# Antibody Fv design against a HigA family antidote protein

The target is an addiction module antidote protein of the HigA family, from Pararobbsia silviterrae.

Target sequence: MANSEFIHPGVIVRQHCLERFNLSVTEAAAALGVSRQALTNLLGGKASISPEMALRLDKAFGGGAETWLQRQLLHDLAKARLRLNELNGVRMVTEQQSSLF

Starting Fv (heavy-chain residues prefixed H:, light-chain residues L:, target residues unprefixed, each chain numbered sequentially): VH: EVQLVESGGGLVQPGGSLRLSCAASGYTVSNAVNHWVRQAPGKGLEWVGMIVPAFGATRFNPNFKDRFTISADTSKNTAYLQMNSLRAEDTAVYYCATQLISSDYIDYWGQGTLVTVSS VL: DIQMTQSPSSLSASVGDRVTITCKSSQSLLYELYNKNALAWYQQKPGKAPKLLIYWASTLQSGVPSRFSGSGSGTDFTLTISSLQPEDFATYYCQQFKSRHLTFGQGTKVEIK

Backbone model:
Amino acid sequence: MANSEFIHPGVIVRQHCLERFNLSVTEAAAALGVSRQALTNLLGGKASISPEMALRLDKAFGGGAETWLQRQLLHDLAKARLRLNELNGVRMVTEQQSSLF
Amino acid sequence: EVQLVESGGGLVQPGGSLRLSCAASGYTVSNAVNHWVRQAPGKGLEWVGMIVPAFGATRFNPNFKDRFTISADTSKNTAYLQMNSLRAEDTAVYYCATQLISSDYIDYWGQGTLVTVSS
Amino acid sequence: DIQMTQSPSSLSASVGDRVTITCKSSQSLLYELYNKNALAWYQQKPGKAPKLLIYWASTLQSGVPSRFSGSGSGTDFTLTISSLQPEDFATYYCQQFKSRHLTFGQGTKVEIK
């Protein structure tokens, strides 16, 4: 579980879409209707799976658009949790302190 | 109904060649990952390689480097395994097996065809 | 490559026995997209092609009797036959489909006692 949350979704895209069918980046990009560079950025972790990309991934290779977005969400949240001690000024709101809102 | 029928097996001498065929029905070969898997007498299953005709992509088990090629003829709905420079250890039953593009696992197997490499 | 190790290599059992076969992989079979393990179990009878019993480690293929079940995760997997029947005497193989180089366990022959 923890290891899968730290893996950039681009690794999962490579596994499910390219390696499963032995496709080149050029071939997979054509199937997705995106440029080779756009897919390269996603596979390399330089780009996130947008809702549009999730729909493209689902239509071309399956997996479910919501599933693709969930992988991205879990990755993003795992990264944010590593920085939790940098979220200064956050306090728990209690019922006795509702006037703080 | 999906069916896979292998043919082309037989007796061949070391150094010889054979071409195996896998005639498919109930699906189109171009819409699948077409695998070859072999089984030596009394032994387990060994993956030989695959072709995805829709993408023209092939991949082989490195143990067969340069000796085997895989092709398909989509007009005949048939996949092929060309085996060259055959050795005694290539004696096996050869199965074709299909993974539909929507699947992640092998869905269907043929009945197998026996290849015997012997002097 | 992901190596698959099955045990035992053979076993003798009687009709009605509970049979357990284990399969261990050299790497985790967790398929991150689905959070499922990419492992299949096959049954093979003499002179016949392998027949798929279980995929994704625990999902029973349509038409397979419910006495078959699969369990495990990561690197350790088990096929269980809860009450062995005469038609279950066969060889069983595990197979990983996480990597593009498919690999099989060496097989477990289940024989009549």

All structures and binding outcomes here are computed predictions, and none has been measured.

## The edge of CDR-H2 and the center of CDR-L1

The first variant is H:N31S/H:R59N. H:N31 in CDR-H1 has no lasting target contact, while H:R59 in CDR-H2 rests against N22. The predicted effect is positive, and this variant becomes the template for further replacements. Neither new residue contacts the target steadily, but L:R100 now reaches N22, and L:E32 loses a backbone hydrogen bond to R71. Shortening H:R59 may make room for L:R100, though the two replacements cannot be separated.

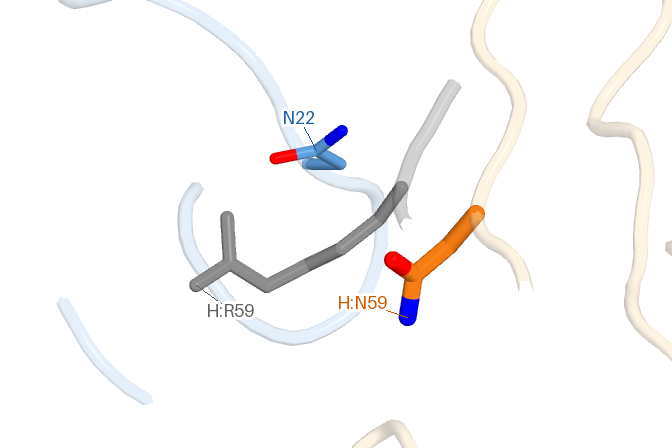
H:R59N beside N22, with the old side chain in gray, the new one in orange and the target in blue. The close-ups each come from a single predicted structure, whose polar contacts are dashed; some don't hold up in repeat predictions, and the text doesn't count them.

H:Y105R/L:L30S changes a CDR-H3 residue and a CDR-L1 residue, neither in steady contact with the target. It is predicted to be strongly deleterious. No reliable binding mode emerges, which direct contacts do not explain. One or both residues may support loop shape.

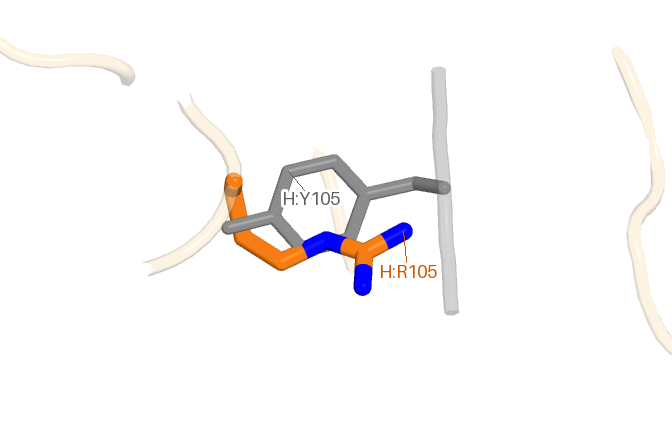
H:Y105R overlaid on the template's pose, with no target residue near enough to draw.

L:Y31K/L:L33A alters CDR-L1, where L:Y31 lies against H16 and hydrogen-bonds to it, and L:L33 nestles among I12, H16, T67 and W68. The predicted effect is strongly negative, and the Fv cannot be placed with confidence. Alanine probably underfills that largely hydrophobic patch, while lysine offers H16 no ring.

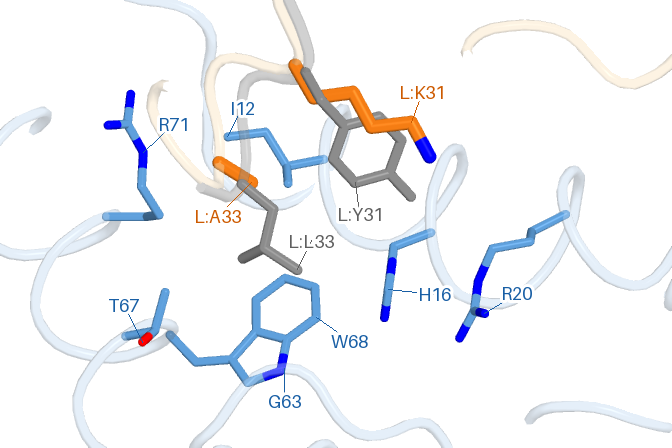
L:Y31K/L:L33A overlaid on the template's pose, near I12, H16, R20, T67 and W68.

L:Y31D changes only the tyrosine that meets H16. This too is predicted to be highly deleterious, leaving the pose uncertain. Aspartate can accept hydrogen bonds, but it likely lacks the reach and flat surface needed against the histidine.

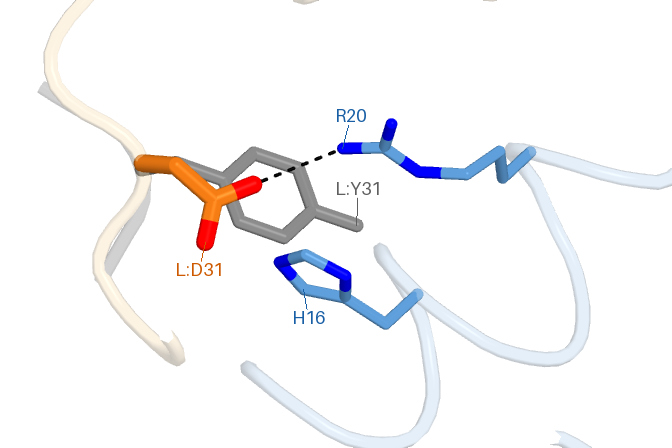
L:Y31D with H16 and R20.

## The heavy-chain loops around R20 and F21

H:V52W enlarges a CDR-H2 residue that touches F21. The predicted effect is sharply negative, with no dependable model of the complex. Tryptophan keeps the position hydrophobic, but its double ring may be too bulky.

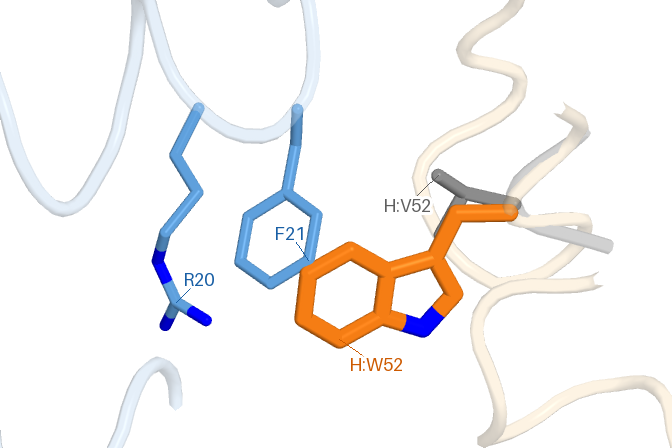
H:V52W overlaid on the template's pose, beside R20 and F21.

H:D104S/L:Y31I replaces both the CDR-H3 aspartate that forms a salt bridge with R20 and the tyrosine at H16. The pair is predicted to be very deleterious, and the binding mode is unresolved. Serine carries no charge and isoleucine has no hydrogen-bonding side chain, so either loss could be responsible.

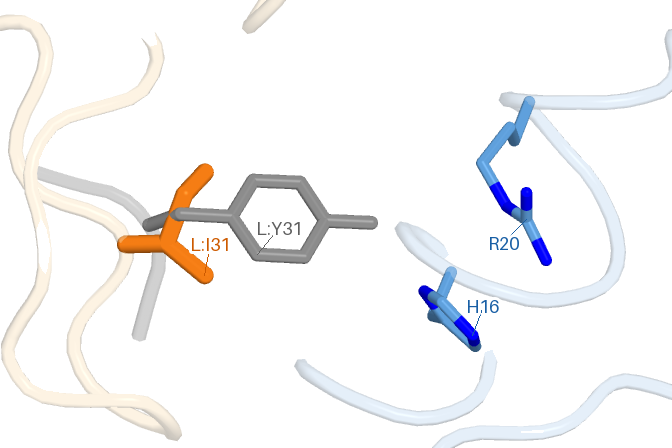
L:Y31I overlaid on the template's pose, next to H16 and R20.

In H:S102R, arginine takes the place of a CDR-H3 serine with no steady target contact. It is predicted to be beneficial and is carried into the template. H:R102 forms a salt bridge with D58 and hydrogen-bonds to the backbone of D58 and K59. The long, positive side chain apparently reaches partners that serine cannot.

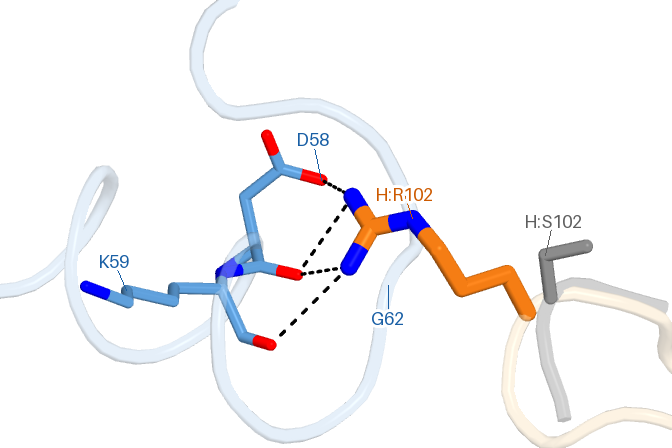
H:S102R with D58, K59 and G62.

H:V33A trims a CDR-H1 residue that leans on F21. The replacement is predicted to be neutral and is not kept. Alanine leaves F21, as does H:I101, while H:F55 gains contact with it. Neighboring hydrophobic residues seem able to share the job of covering this ring.

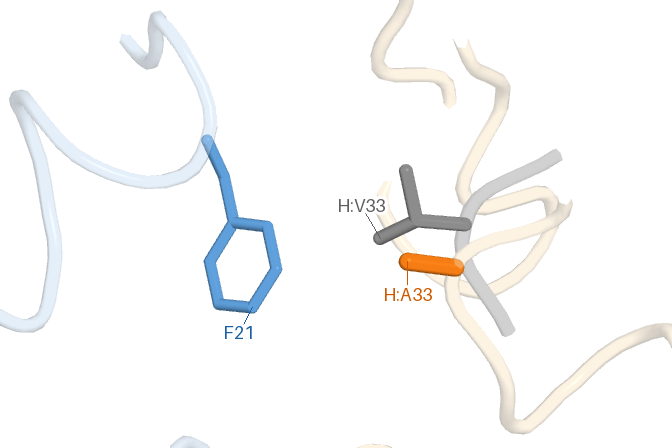
H:V33A near F21.

Next comes H:A57Y/L:Y31L. H:A57 in CDR-H2 only grazes F21, N22 and L23, whereas L:Y31 holds H16. The predicted effect is strongly negative. H:Y57 hydrogen-bonds to N22 and touches L23, and light-chain backbone groups gain hydrogen bonds to Q15 and R20. However, L:L31 leaves H16 for Q15 and R20, H:V33 and H:M50 lose F21, and H:F55 loses L23. The added polar contacts apparently cannot offset the lost packing.

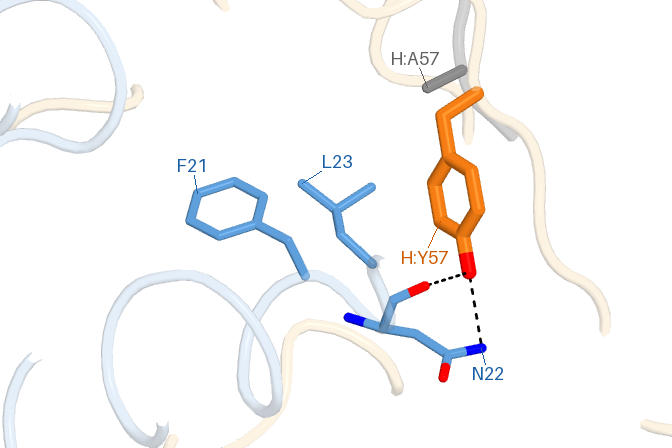
H:A57Y with F21, N22 and L23, the template overlaid on the variant's pose.

## CDR-H3 and the tip of CDR-L1

H:D104Q/L:L33W changes the partner of R20 and the leucine set among I12, H16, T67 and W68, whose backbone also hydrogen-bonds to R71 in this template. The variant is predicted to be severely deleterious and yields no trustworthy pose. Glutamine cannot form the salt bridge, and tryptophan may overfill the leucine's site.

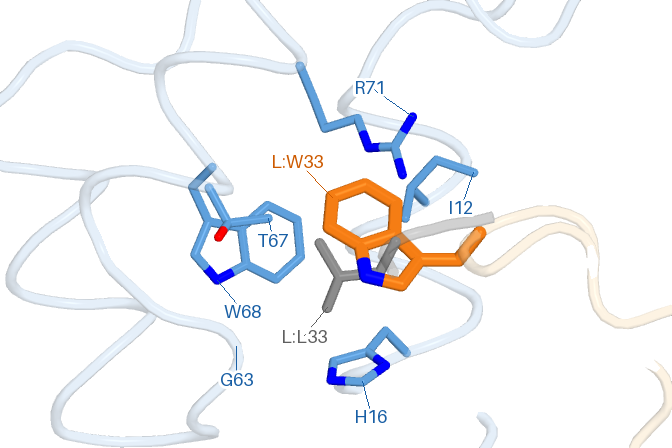
L:L33W among I12, H16, T67, W68 and R71.

H:R102T/H:D104T replaces the CDR-H3 residues that pair with D58 and R20. Its predicted effect is large and negative. Neither threonine holds a target contact, and the Fv shifts position, suggesting that one or both salt bridges help orient it.

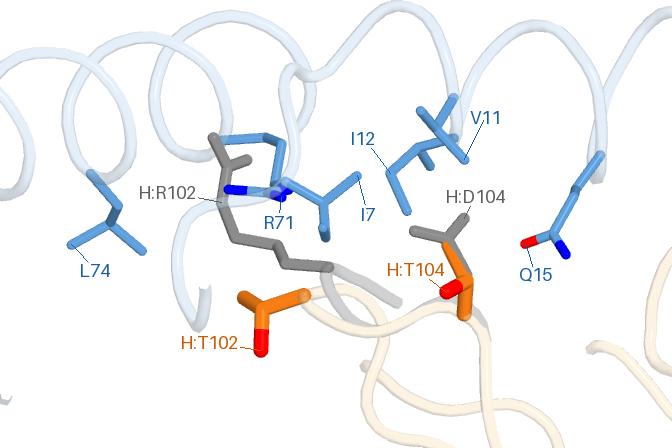
H:R102T/H:D104T near I7, V11, I12, Q15, R71 and L74, the template overlaid on the variant's pose.

In H:I101P/H:S103G, the original isoleucine touches F21 and the serine just brushes R20. This combination is predicted to be strongly deleterious. Proline loses F21, glycine remains marginal to R20, and L:R100 loses its hydrogen bonds to N22 and the E19 backbone. Since H:V33A breaks the H:I101 contact without penalty, an altered CDR-H3 backbone is the likelier cause.

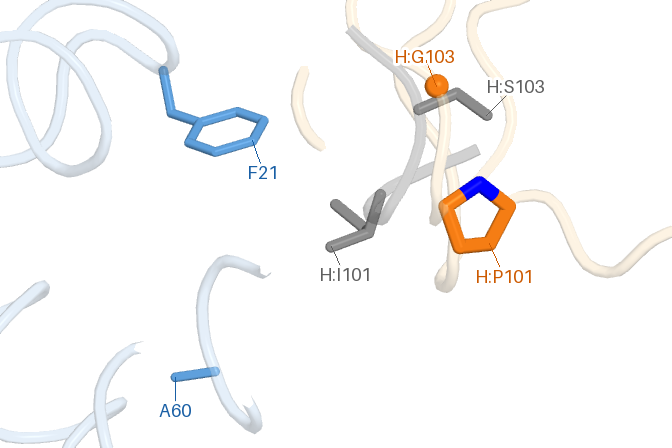
H:I101P/H:S103G with F21 and A60.

L:L33T changes only the leucine facing I12, H16, T67 and W68. The predicted effect is strongly negative, with no well-defined pose. Threonine is shorter and more polar, so it probably covers this patch poorly. Together with the alanine and tryptophan variants, it suggests a need for a hydrophobic side chain of about leucine's size.

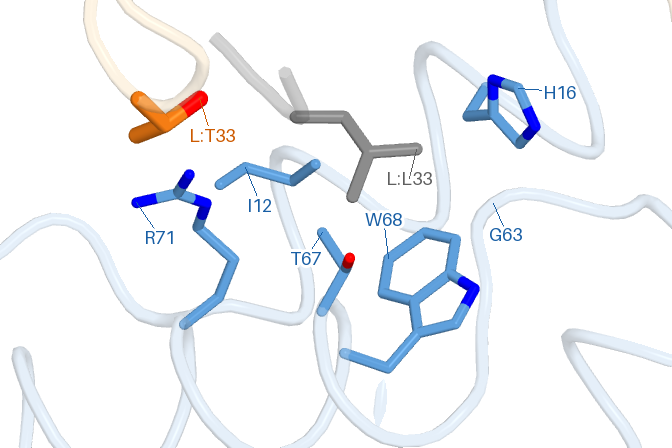
L:L33T overlaid on the template's pose, among I12, H16, T67 and W68.

## The flanks at N22, G63 and R71

H:V52F/H:N59Y puts aromatic rings in CDR-H2, where the valine contacts F21 and the asparagine skims N22. The pair is predicted to be neutral, so the template stays. H:F52 keeps the F21 contact, H:Y59 lies against N22 and L:E32 gains I7, but L:R100 loses its hydrogen bond to N22. Gains and losses may cancel, and H:52 appears to accommodate a single ring better than tryptophan.

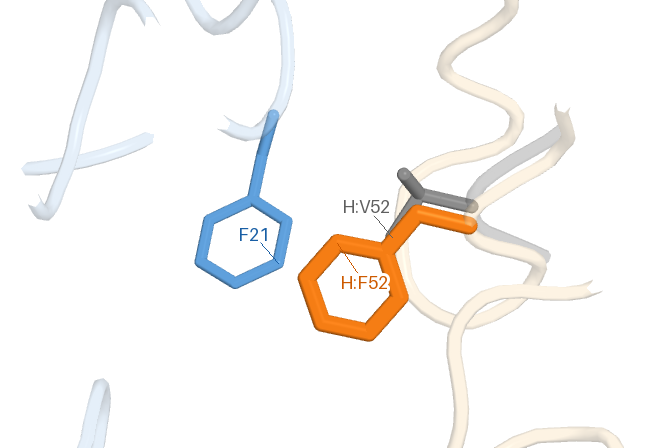
H:V52F beside F21.

H:V33A/L:Y34D combines trimming the valine at F21 with replacing the CDR-L1 tyrosine that touches H16 and G63. It is predicted to be highly deleterious, and the complex is not reliably modelled. Because H:V33A alone is neutral, L:Y34D is the probable cause: a short, charged side chain is a poor substitute for a broad ring.

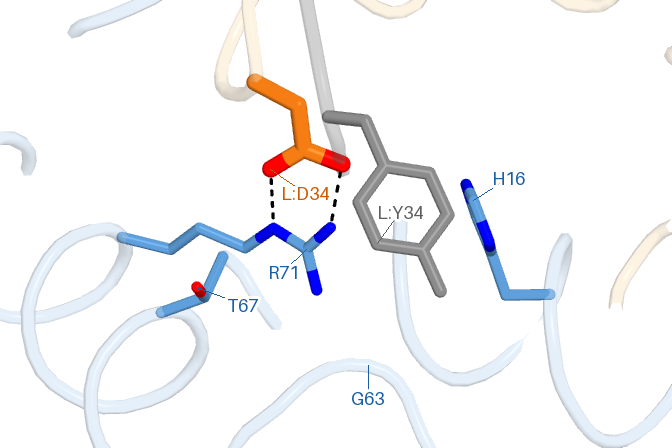
L:Y34D with H16, G63, T67 and R71.

L:Y31Q/L:R100G replaces the tyrosine at H16 and a CDR-L3 arginine that lies along R20 and N22, hydrogen-bonding to N22 and the E19 backbone. The predicted effect is negative, though milder than for the other L:Y31 variants. Glutamine preserves a hydrogen bond to H16 without the ring's packing, which may soften the loss. Glycine hardly reaches E19 and R20, so both replacements could contribute.

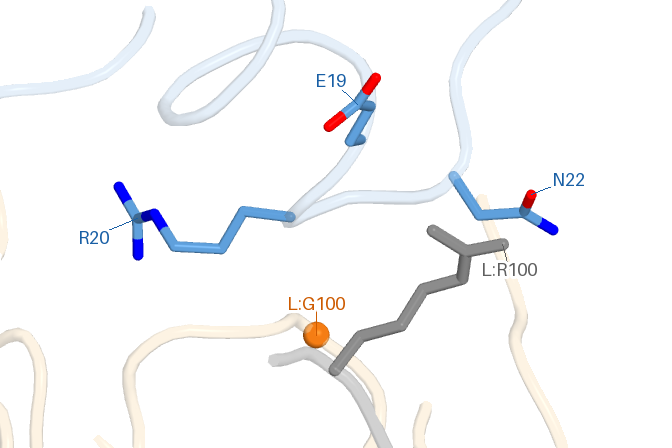
L:R100G near E19, R20 and N22.

H:T58L/L:N35R changes a CDR-H2 threonine with a backbone hydrogen bond to N22 and a CDR-L1 asparagine at the fringe of R71. The variant is predicted to be beneficial and becomes the template. H:L58 has no steady contact, while L:R35 settles against S4 and R71. H:F55 gains F21 and L:E32 gains I7, whereas H:I101 loses F21 and L:R100 loses its hydrogen bond to N22. Added packing may outweigh the repulsion between L:R35 and R71, but neither replacement is tested alone.

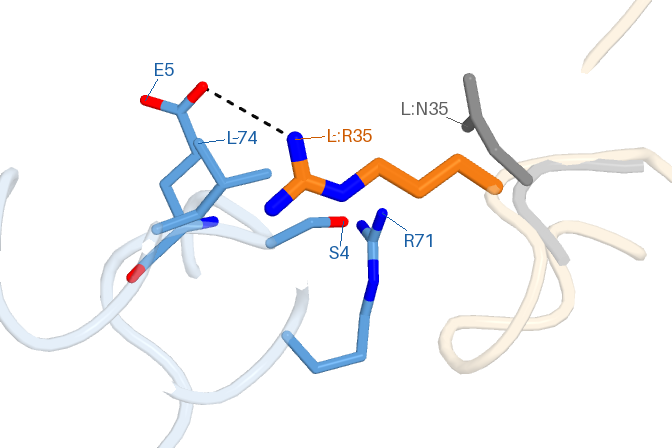
L:N35R with S4, E5, R71 and L74.

## The complete interface

The best design carries H:N31S/H:T58L/H:R59N/H:S102R/L:N35R. Its interface is modelled with confidence, and it is predicted to bind far better than the starting Fv.

Final Fv: VH: EVQLVESGGGLVQPGGSLRLSCAASGYTVSSAVNHWVRQAPGKGLEWVGMIVPAFGALNFNPNFKDRFTISADTSKNTAYLQMNSLRAEDTAVYYCATQLIRSDYIDYWGQGTLVTVSS VL: DIQMTQSPSSLSASVGDRVTITCKSSQSLLYELYRKNALAWYQQKPGKAPKLLIYWASTLQSGVPSRFSGSGSGTDFTLTISSLQPEDFATYYCQQFKSRHLTFGQGTKVEIK

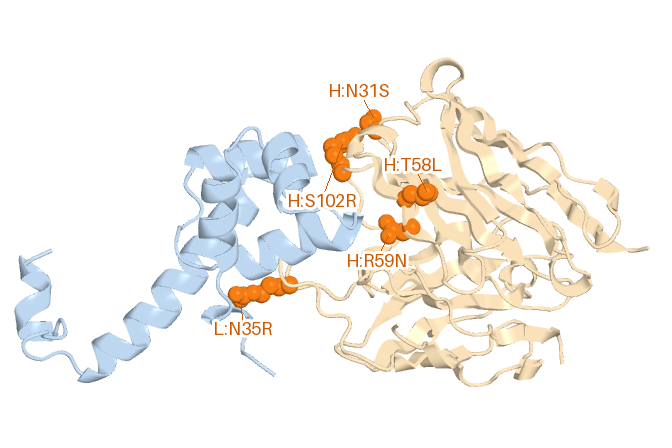
The final complex, with the target in pale blue, the Fv in pale orange and the replaced side chains as orange spheres.

## What the target wants

The predictions favor a CDR-L1 that fits closely around H16. That means a ring able to hydrogen-bond at L:Y31, a medium-sized hydrophobic side chain at L:L33 for I12, T67 and W68, and probably an aromatic at L:Y34 over G63. L:E32 and L:R35 extend this surface toward S4 and R71.

Around F21 they favor hydrophobic cover, supplied in the final design by H:V52, H:F55 and H:A57, with H:F55 also reaching L23, A31 and F61. An acid at H:D104 for R20 and an arginine at L:R100 for the E19 backbone look worth keeping, although neither is replaced alone. Arginine at H:102 is predicted to help, but its salt bridge to D58 is not among the final model's steady contacts.

The predictions argue against shrinking L:Y31, L:L33 or L:Y34, placing tryptophan at H:52, and combining proline and glycine in CDR-H3. Residues without target contacts also deserve caution, since replacing H:Y105 and L:L30 together carries a large predicted cost.